Engineer: The target is a HEAT repeat domain-containing protein from an unclassified Streptomyces, possibly just one domain of it: MRVDDVRPLLDDPSAAVLQQATAALLPWADRVPQKLLRELLTEDRPRHQRVAAIRLLRAVGMHAQL

The starting design is a 91-residue minibinder: LAEELKSLTAPQLIAELKRRAREAKTTEDFLFVIENSHAAMRMYRKQGEAGAETVRKLSRARTAALNRLQRLVDNGNDAPILESDEALLDA

Structure prediction before any mutation:
Amino acid sequence: MRVDDVRPLLDDPSAAVLQQATAALLPWADRVPQKLLRELLTEDRPRHQRVAAIRLLRAVGMHAQL
Amino acid sequence: LAEELKSLTAPQLIAELKRRAREAKTTEDFLFVIENSHAAMRMYRKQGEAGAETVRKLSRARTAALNRLQRLVDNGNDAPILESDEALLDA
């Protein structure tokens, strides 16, 4: 999974679109580039993008426990 | 796994990540713990049951860092450590 393929989905200014994209990515959370998740967590990003990044990071951790 | 952590034994690694989770203040601090605990969990998961306790302890440190990062985002710029975080780190 490439950063350029995923960034537009997670960079959307619409919270509703971002929530849908995040939900679709949850089964693939360990495939999302960590660089992109770091970018979404910068303080100048909208809150909904930062929340989405944390949601994906939490999903990654669940896979590692299995 | 960050280069500075590669020389640590499992107990040392857990202790270092717990220390960093307690001392963390910025998003970058929390991400260091989150990312490195995940990498370490993958390493020790390969050991099967022999690594299972190490994986559980790393998972708790990761969860504490995630919970604090979530509060940082929700509250704007501060996520003081709570008793619930200490309980995770001490388990």

Where do they meet?

Analyst: The binder's second and third helices lie against a mostly helical surface. There the target offers the hydrophobic Leu41, Ile54, Leu57 and Val60, the positively charged Arg38, Arg47, Arg50 and Arg58, and a stretch from Ala64 to Leu66. Every structure and binding outcome here is computed, and none is measured. Each candidate is compared with the parent sequence, meaning the best design so far.

Engineer: Evaluate the effect of L66H on the binder's affinity for the target.

Analyst: Predicted affinity decreases. Binder Leu66, in the third helix, rests against target Leu57 and Arg58. Histidine keeps those contacts, reaches target Ile54 and hydrogen-bonds to Arg58, while binder His38 picks up target Gly61. However, binder Arg62 loses its hydrogen bond to the target's Leu57 backbone, and binder Leu69 leaves target Leu41. A polar ring may fit here less comfortably than leucine.

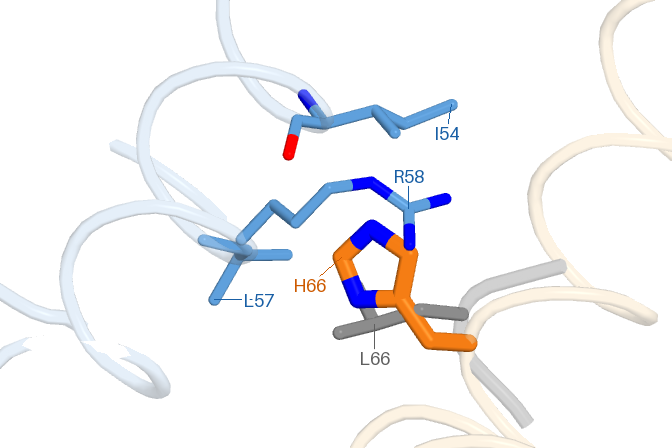
The L66H site with target Ile54, Leu57 and Arg58, showing the old side chain in gray, the new one in orange and target residues in blue. Throughout, dashed lines are the polar contacts of just the one model drawn; a bond that most other predictions lack is treated as absent in the text.

Engineer: How's binding affected by N67E?

Analyst: It isn't, really, in the prediction. Binder Asn67, in the third helix, hydrogen-bonds to target Arg58, and glutamate makes that a salt bridge. Either polar partner seems to serve, so the parent sequence stays.

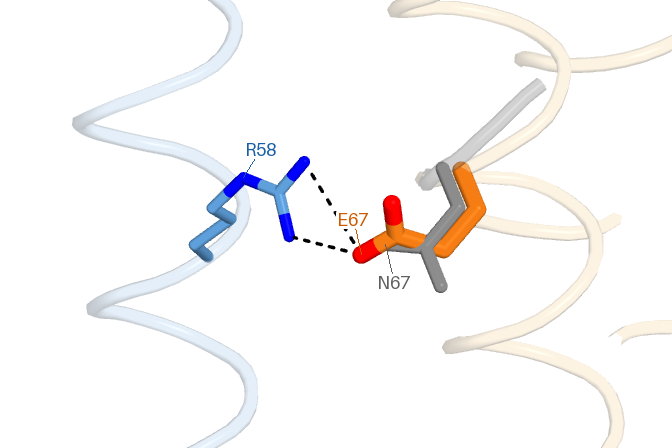
The N67E replacement beside target Arg58.

Engineer: After E35K, how well does this binder bind?

Analyst: Probably less well than before, by the prediction. Binder Glu35, in the second helix, lies against target Arg38 and forms a salt bridge with it. Lysine finds no stable partner, and binder Leu69 loses target Leu41. The likely cause is the lost charge pairing, perhaps compounded by repulsion from the arginine.

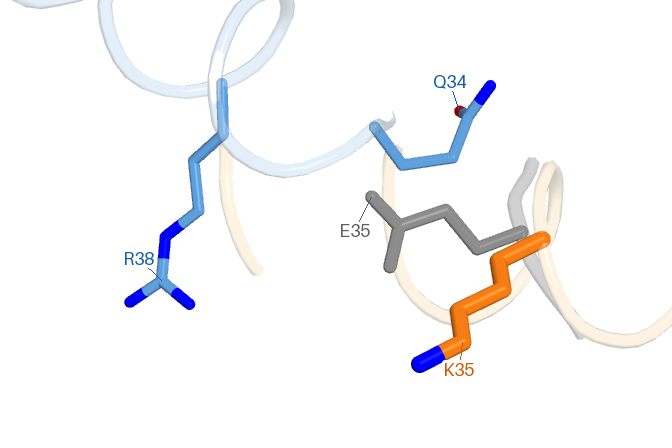
The E35K replacement with target Gln34 and Arg38.

Engineer: Can you tell me whether R45P damages the interface?

Analyst: No, predicted binding holds. Binder Arg45, in the second helix, touches Leu66 in a target loop. Proline gives that up, while neighboring binder Lys46 gains a hydrogen bond to the target's Ala64 backbone and contact with Gln65. Proline often disrupts helices, but appears tolerated here. The parent sequence is unchanged.

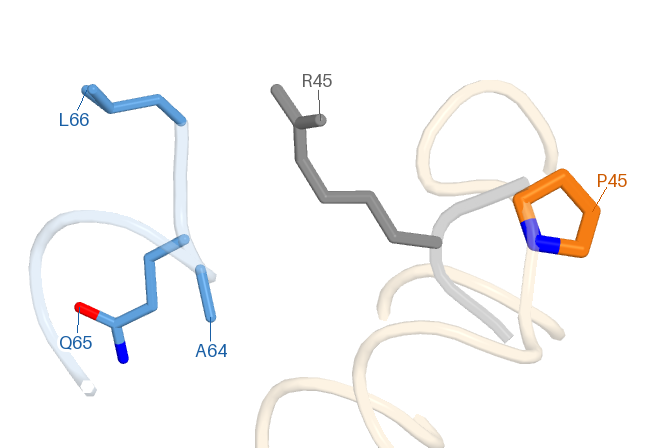
The R45P replacement with target Ala64, Gln65 and Leu66.

Engineer: Explain what R45A does to binding.

Analyst: It leaves predicted binding essentially unchanged. Alanine also drops the contact with target Leu66, this time with nothing gained elsewhere. That suggests the arginine's contact contributes little in this parent sequence.

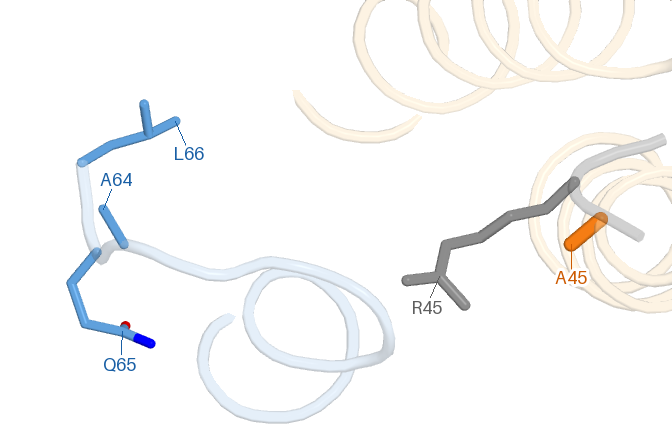
The R45A replacement near target Ala64, Gln65 and Leu66.

Engineer: Evaluate the effect of L66W on affinity.

Analyst: Predicted affinity falls sharply. Where binder Leu66 sits against target Leu57 and Arg58, tryptophan leaves the model without a reliable docking arrangement, so its contacts can't be trusted. Taken with histidine, it suggests that rings fit this space poorly, especially a large one.

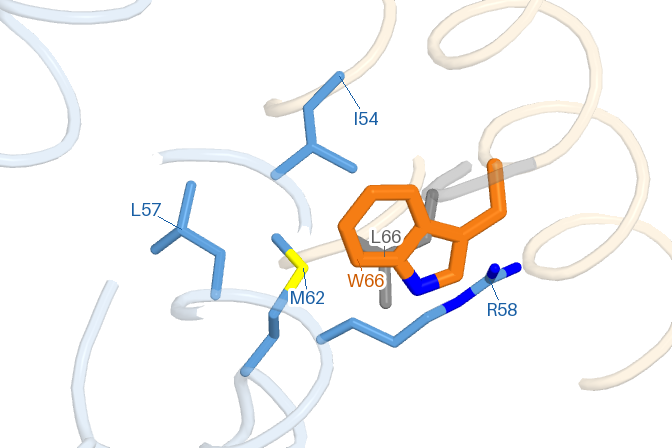
The L66W replacement with target Ile54, Leu57, Arg58 and Met62.

Engineer: How's binding affected by V73R?

Analyst: Very negatively, according to the prediction. Binder Val73, in the third helix, nestles against target Arg50 and Ile54. With arginine, the binder can't be placed with any certainty. A long, positive side chain plausibly clashes with a snug spot near target Arg47 and Arg50.

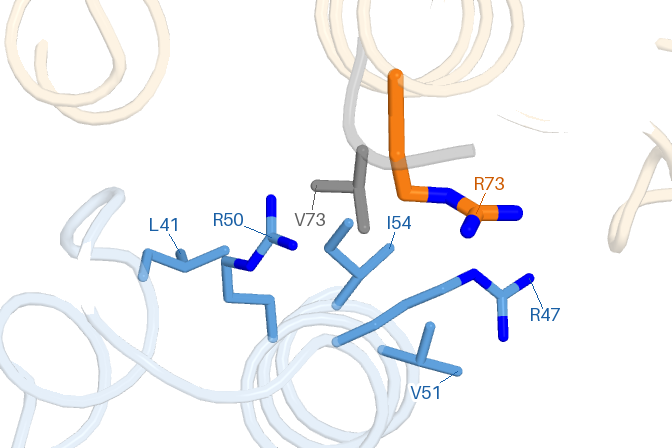
The V73R variant laid onto the earlier design's pose, with target Leu41, Arg47, Arg50, Val51 and Ile54.

Engineer: After R45N, how well does it bind?

Analyst: About as well as before, the prediction says. Asparagine only grazes target Ala64, Gln65 and Leu66, in place of arginine's contact with that leucine. Like proline and alanine, it suggests binder position 45 is permissive. The starting design remains the parent sequence.

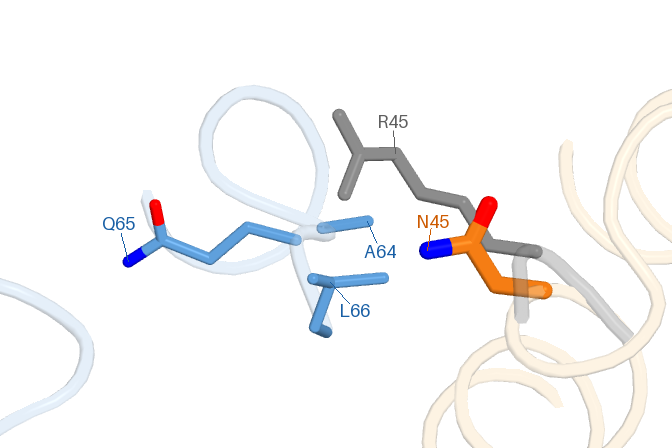
The R45N replacement next to target Ala64, Gln65 and Leu66.

Engineer: Would you be able to tell me whether L82K damages the interface?

Analyst: No, it is predicted to benefit binding. Binder position 82 lies in a loop, and neither residue keeps contact with the target. Elsewhere, binder Thr27 gains target Leu41, and binder Ile34 gains target Leu57. Binder Asp74 trades its salt bridge with target Arg47 for a backbone hydrogen bond. The effect seems indirect, and the contacts don't reveal its cause. This candidate becomes the parent sequence.

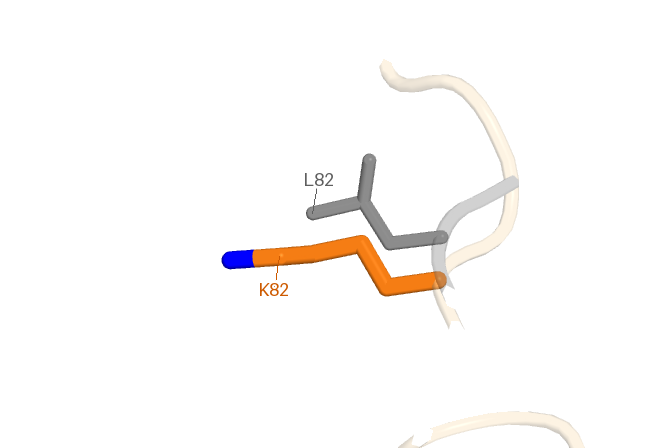
The L82K replacement, with no target residue close enough to be drawn.

Engineer: Explain what E35L does to binding.

Analyst: It impairs predicted binding. Leucine leans on target Gln34 but can't replace the salt bridge to Arg38. Binder Asp74 returns to its salt bridge with target Arg47, yet binder Ile34 loses target Leu57, and binder Ser59 loses its hydrogen bond to target Gln65. Since a neutral residue also does worse, repulsion alone is unlikely to explain the lysine result.

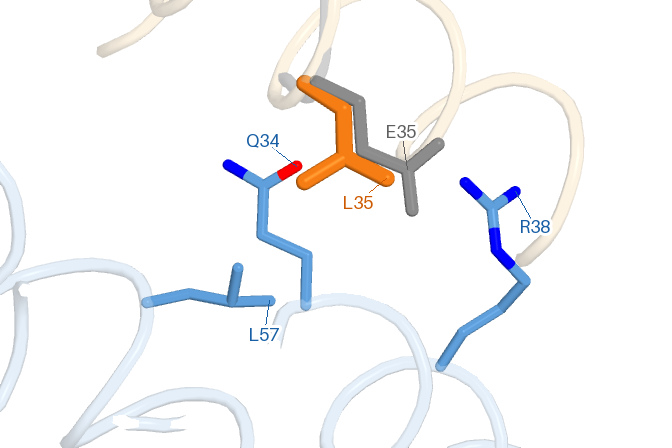
The E35L replacement with target Gln34, Arg38 and Leu57.

Engineer: Evaluate the effect of I34D on affinity.

Analyst: Computed affinity drops steeply. Binder Ile34, in the second helix, sits against target Leu57. With aspartate the binder shifts, and the new residue meets target Ile54 and Arg50, forming a salt bridge with the latter. Binder Thr27, Glu28 and Ser59 lose their links to target Leu41, Arg38 and Gln65, respectively. A short, charged side chain seems ill suited to covering Leu57.

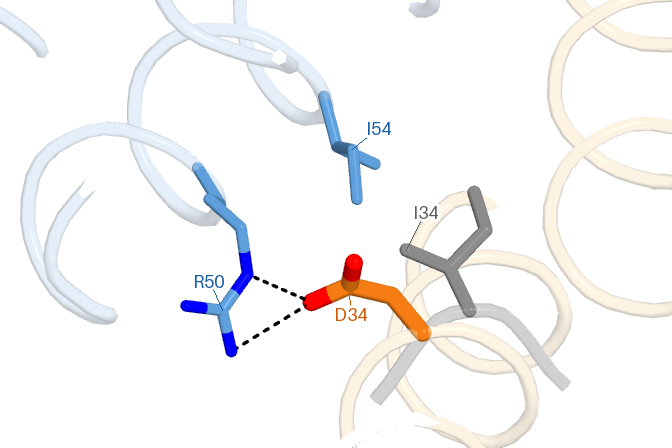
The I34D replacement with target Arg50 and Ile54, the old binder laid onto the new pose.

Engineer: How's binding affected by E35V?

Analyst: Negatively, in the model. Valine just brushes target Gln34, and the salt bridge to Arg38 disappears. As with leucine, binder Ile34 and Ser59 lose target Leu57 and Gln65. Lysine, leucine and valine all lack the negative charge, which is probably what matters here.

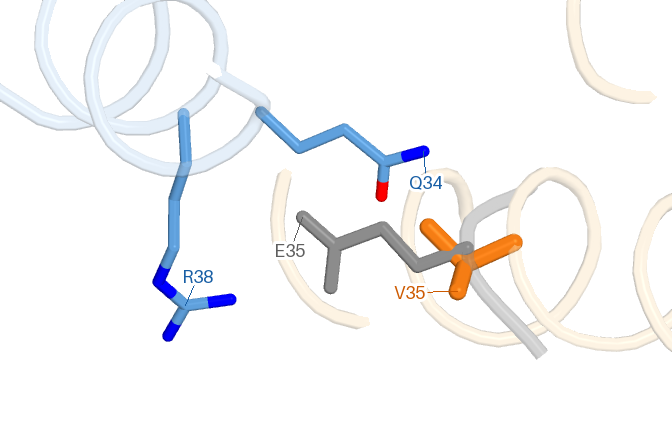
The E35V replacement beside target Gln34 and Arg38.

Engineer: After R62S, how well does this binder bind?

Analyst: Much better than before, by the prediction. Binder Arg62, in the third helix, hydrogen-bonds to the backbone of target Leu57, whereas serine has no lasting target contact. Binder Glu35, His38 and Met41 now settle against target Arg38, Gly61 and Gln65, respectively, although binder Thr27 loses target Leu41 and binder Glu28 loses its salt bridge with target Arg38. Removing a bulky positive residue may let the second helix seat better. The parent sequence now carries both L82K and R62S.

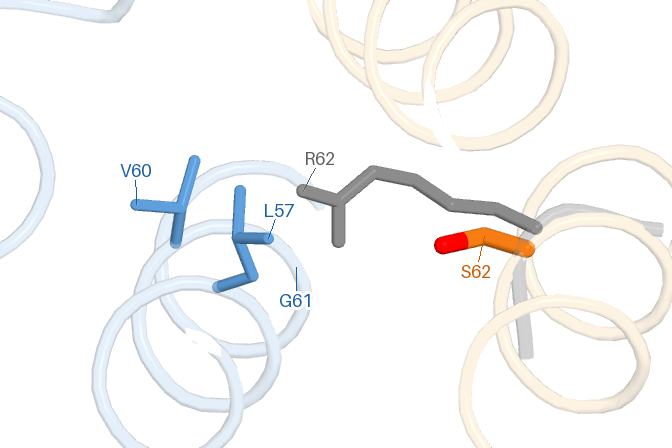
The R62S replacement with target Leu57, Val60 and Gly61.

Engineer: Can you tell me whether L69V damages the interface?

Analyst: No, binding is expected to hold. Binder Leu69, in the third helix, spans target Leu41 and Ile54, while the shorter valine reaches only Ile54. Binder Thr27 regains target Leu41, perhaps compensating, and binder Glu35 lies less closely against target Arg38. With no clear gain, the parent sequence keeps leucine.

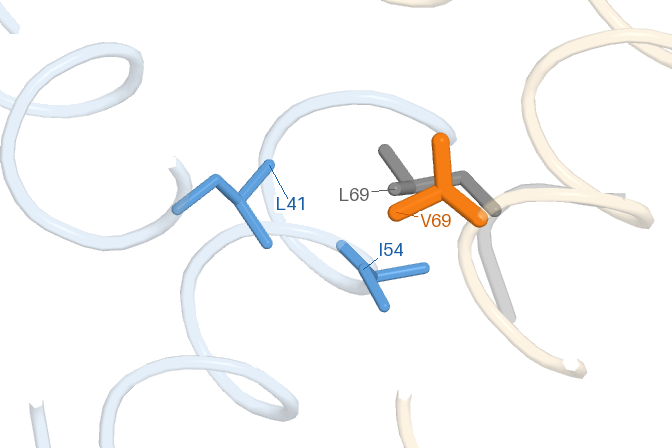
The L69V replacement with target Leu41 and Ile54.

Engineer: Explain what I34Y does to binding.

Analyst: It severely impairs predicted binding. Tyrosine keeps isoleucine's contact with target Leu57 and adds a hydrogen bond to its backbone, and binder Glu28 pairs with target Arg38 again. But binder Glu35, His38 and Met41 lose their packing with target Arg38, Val60 and Ala64. The large ring probably props the second helix away from the surface.

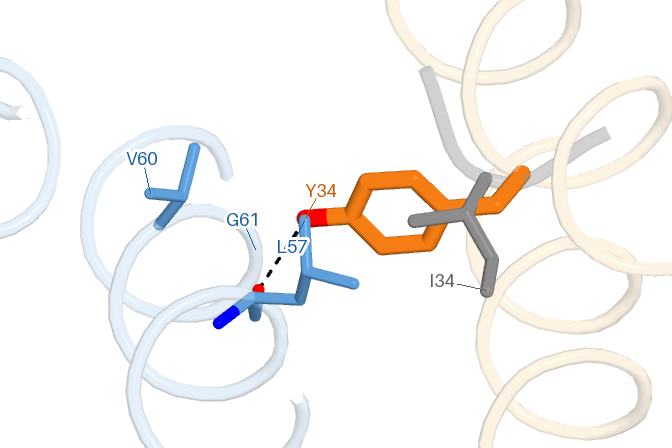
The I34Y replacement with target Leu57, Val60 and Gly61.

Engineer: Evaluate the effect of V55W on affinity.

Analyst: Predicted affinity decreases greatly. Binder Val55, in the third helix, touches target Gln65 in this parent sequence, and so does tryptophan. Binder Arg45 switches a hydrogen bond from the target's His63 backbone to that of Gln65. Crowding is possible, but such modest contact changes don't account for so large a loss.

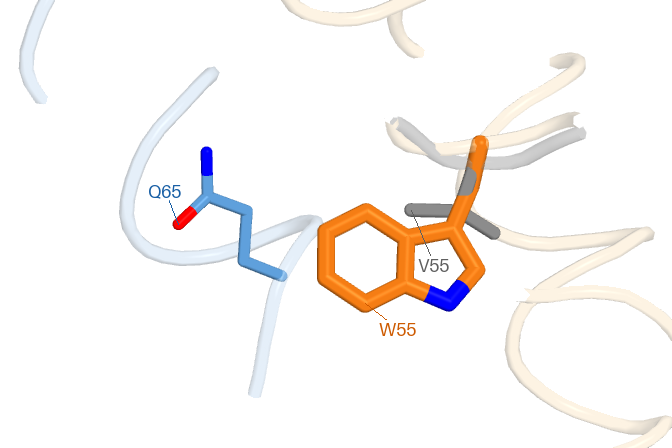
The V55W replacement beside target Gln65.

Engineer: How's binding affected by V73Y?

Analyst: The predicted effect is negative. Tyrosine keeps valine's contacts with target Arg50 and Ile54, and also reaches Leu41 and hydrogen-bonds to its backbone. Binder Thr27 and Glu28 regain target Leu41 and Arg38, while binder Glu35 loses its packing against that arginine. Together with V73R, this suggests the position suits a compact side chain, even when a larger one touches more.

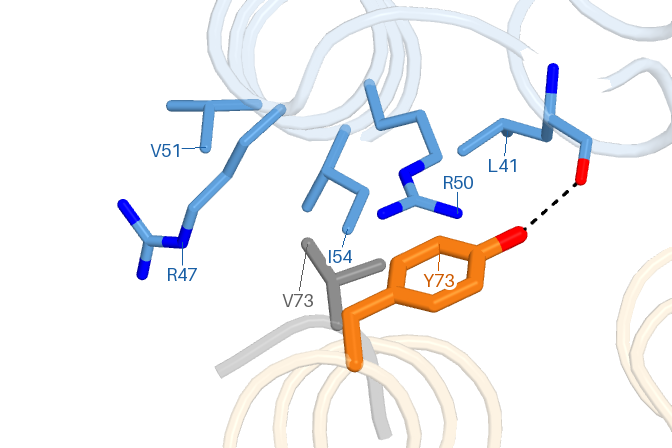
The V73Y replacement with target Leu41, Arg47, Arg50, Val51 and Ile54.

Engineer: After L31M, how well does it bind?

Analyst: Less well than before, in the prediction. Binder Leu31, in the second helix, rests on target Arg38 and Leu41. Methionine keeps both and extends to Leu57, but binder Glu35 no longer lies snugly against target Arg38. Branched leucine may fill this spot better than a longer, more flexible chain.

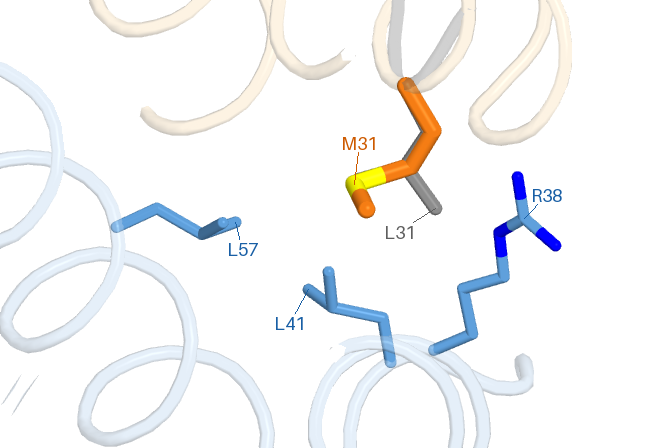
The L31M replacement with target Arg38, Leu41 and Leu57.

Engineer: Would you be able to tell me whether I34Q damages the interface?

Analyst: No, predicted binding holds. Glutamine preserves the contact with target Leu57 and hydrogen-bonds to the target's own Gln34. Binder Glu28 regains its salt bridge with target Arg38, while binder Glu35 and Val55 lose packing with target Arg38 and Gln65. Set beside aspartate and tyrosine, this suggests polarity is acceptable in an uncharged side chain of moderate size. The parent sequence keeps isoleucine.

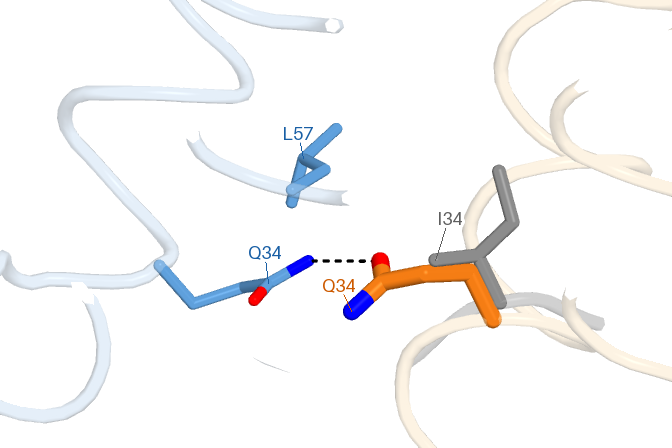
The I34Q replacement with target Gln34 and Leu57.

Engineer: Which design comes out best overall?

Analyst: The one carrying L82K and R62S, which has a confidently modelled interface and is predicted to bind far better than the start: LAEELKSLTAPQLIAELKRRAREAKTTEDFLFVIENSHAAMRMYRKQGEAGAETVRKLSRASTAALNRLQRLVDNGNDAPIKESDEALLDA

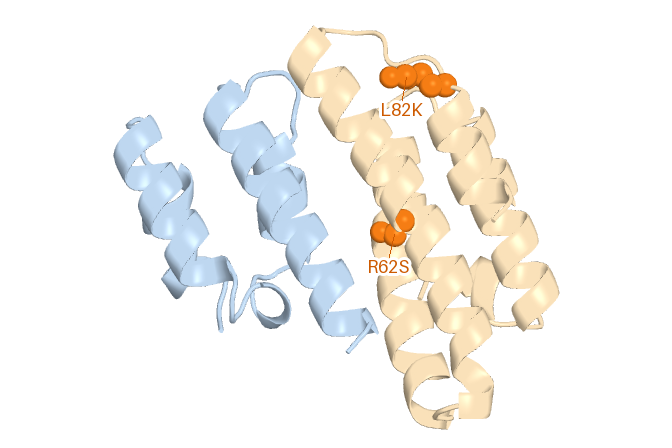
The whole final complex, with the target in pale blue, the binder in pale orange and the side chains that differ from the start as orange spheres.

Engineer: What does this target want from a binder?

Analyst: The predictions favor modestly sized aliphatic side chains over the target's Leu41, Ile54 and Leu57, supplied by binder Leu31, Ile34, Leu66, Leu69 and Val73. Glutamine can stand in at 34, and valine at 69. They also favor a negative charge at binder position 35 facing target Arg38, and accept asparagine or glutamate at 67 facing target Arg58.

Binder His38, Met41 and Val55 cover the target's stretch from Val60 to Gln65, and binder Asp74 pairs with target Arg47, though of these only Val55 is tested. Binder position 45 is tolerant, at least in the starting design. Serine is preferred to arginine at 62, and lysine to leucine at 82, although neither preferred residue holds a steady target contact.

The predictions disfavor rings at binder positions 34, 55, 66 and 73, aspartate at 34, arginine at 73, methionine at 31, and giving up the acid at 35. Here an extra contact or hydrogen bond seems to count for less than letting both helices sit well against the target.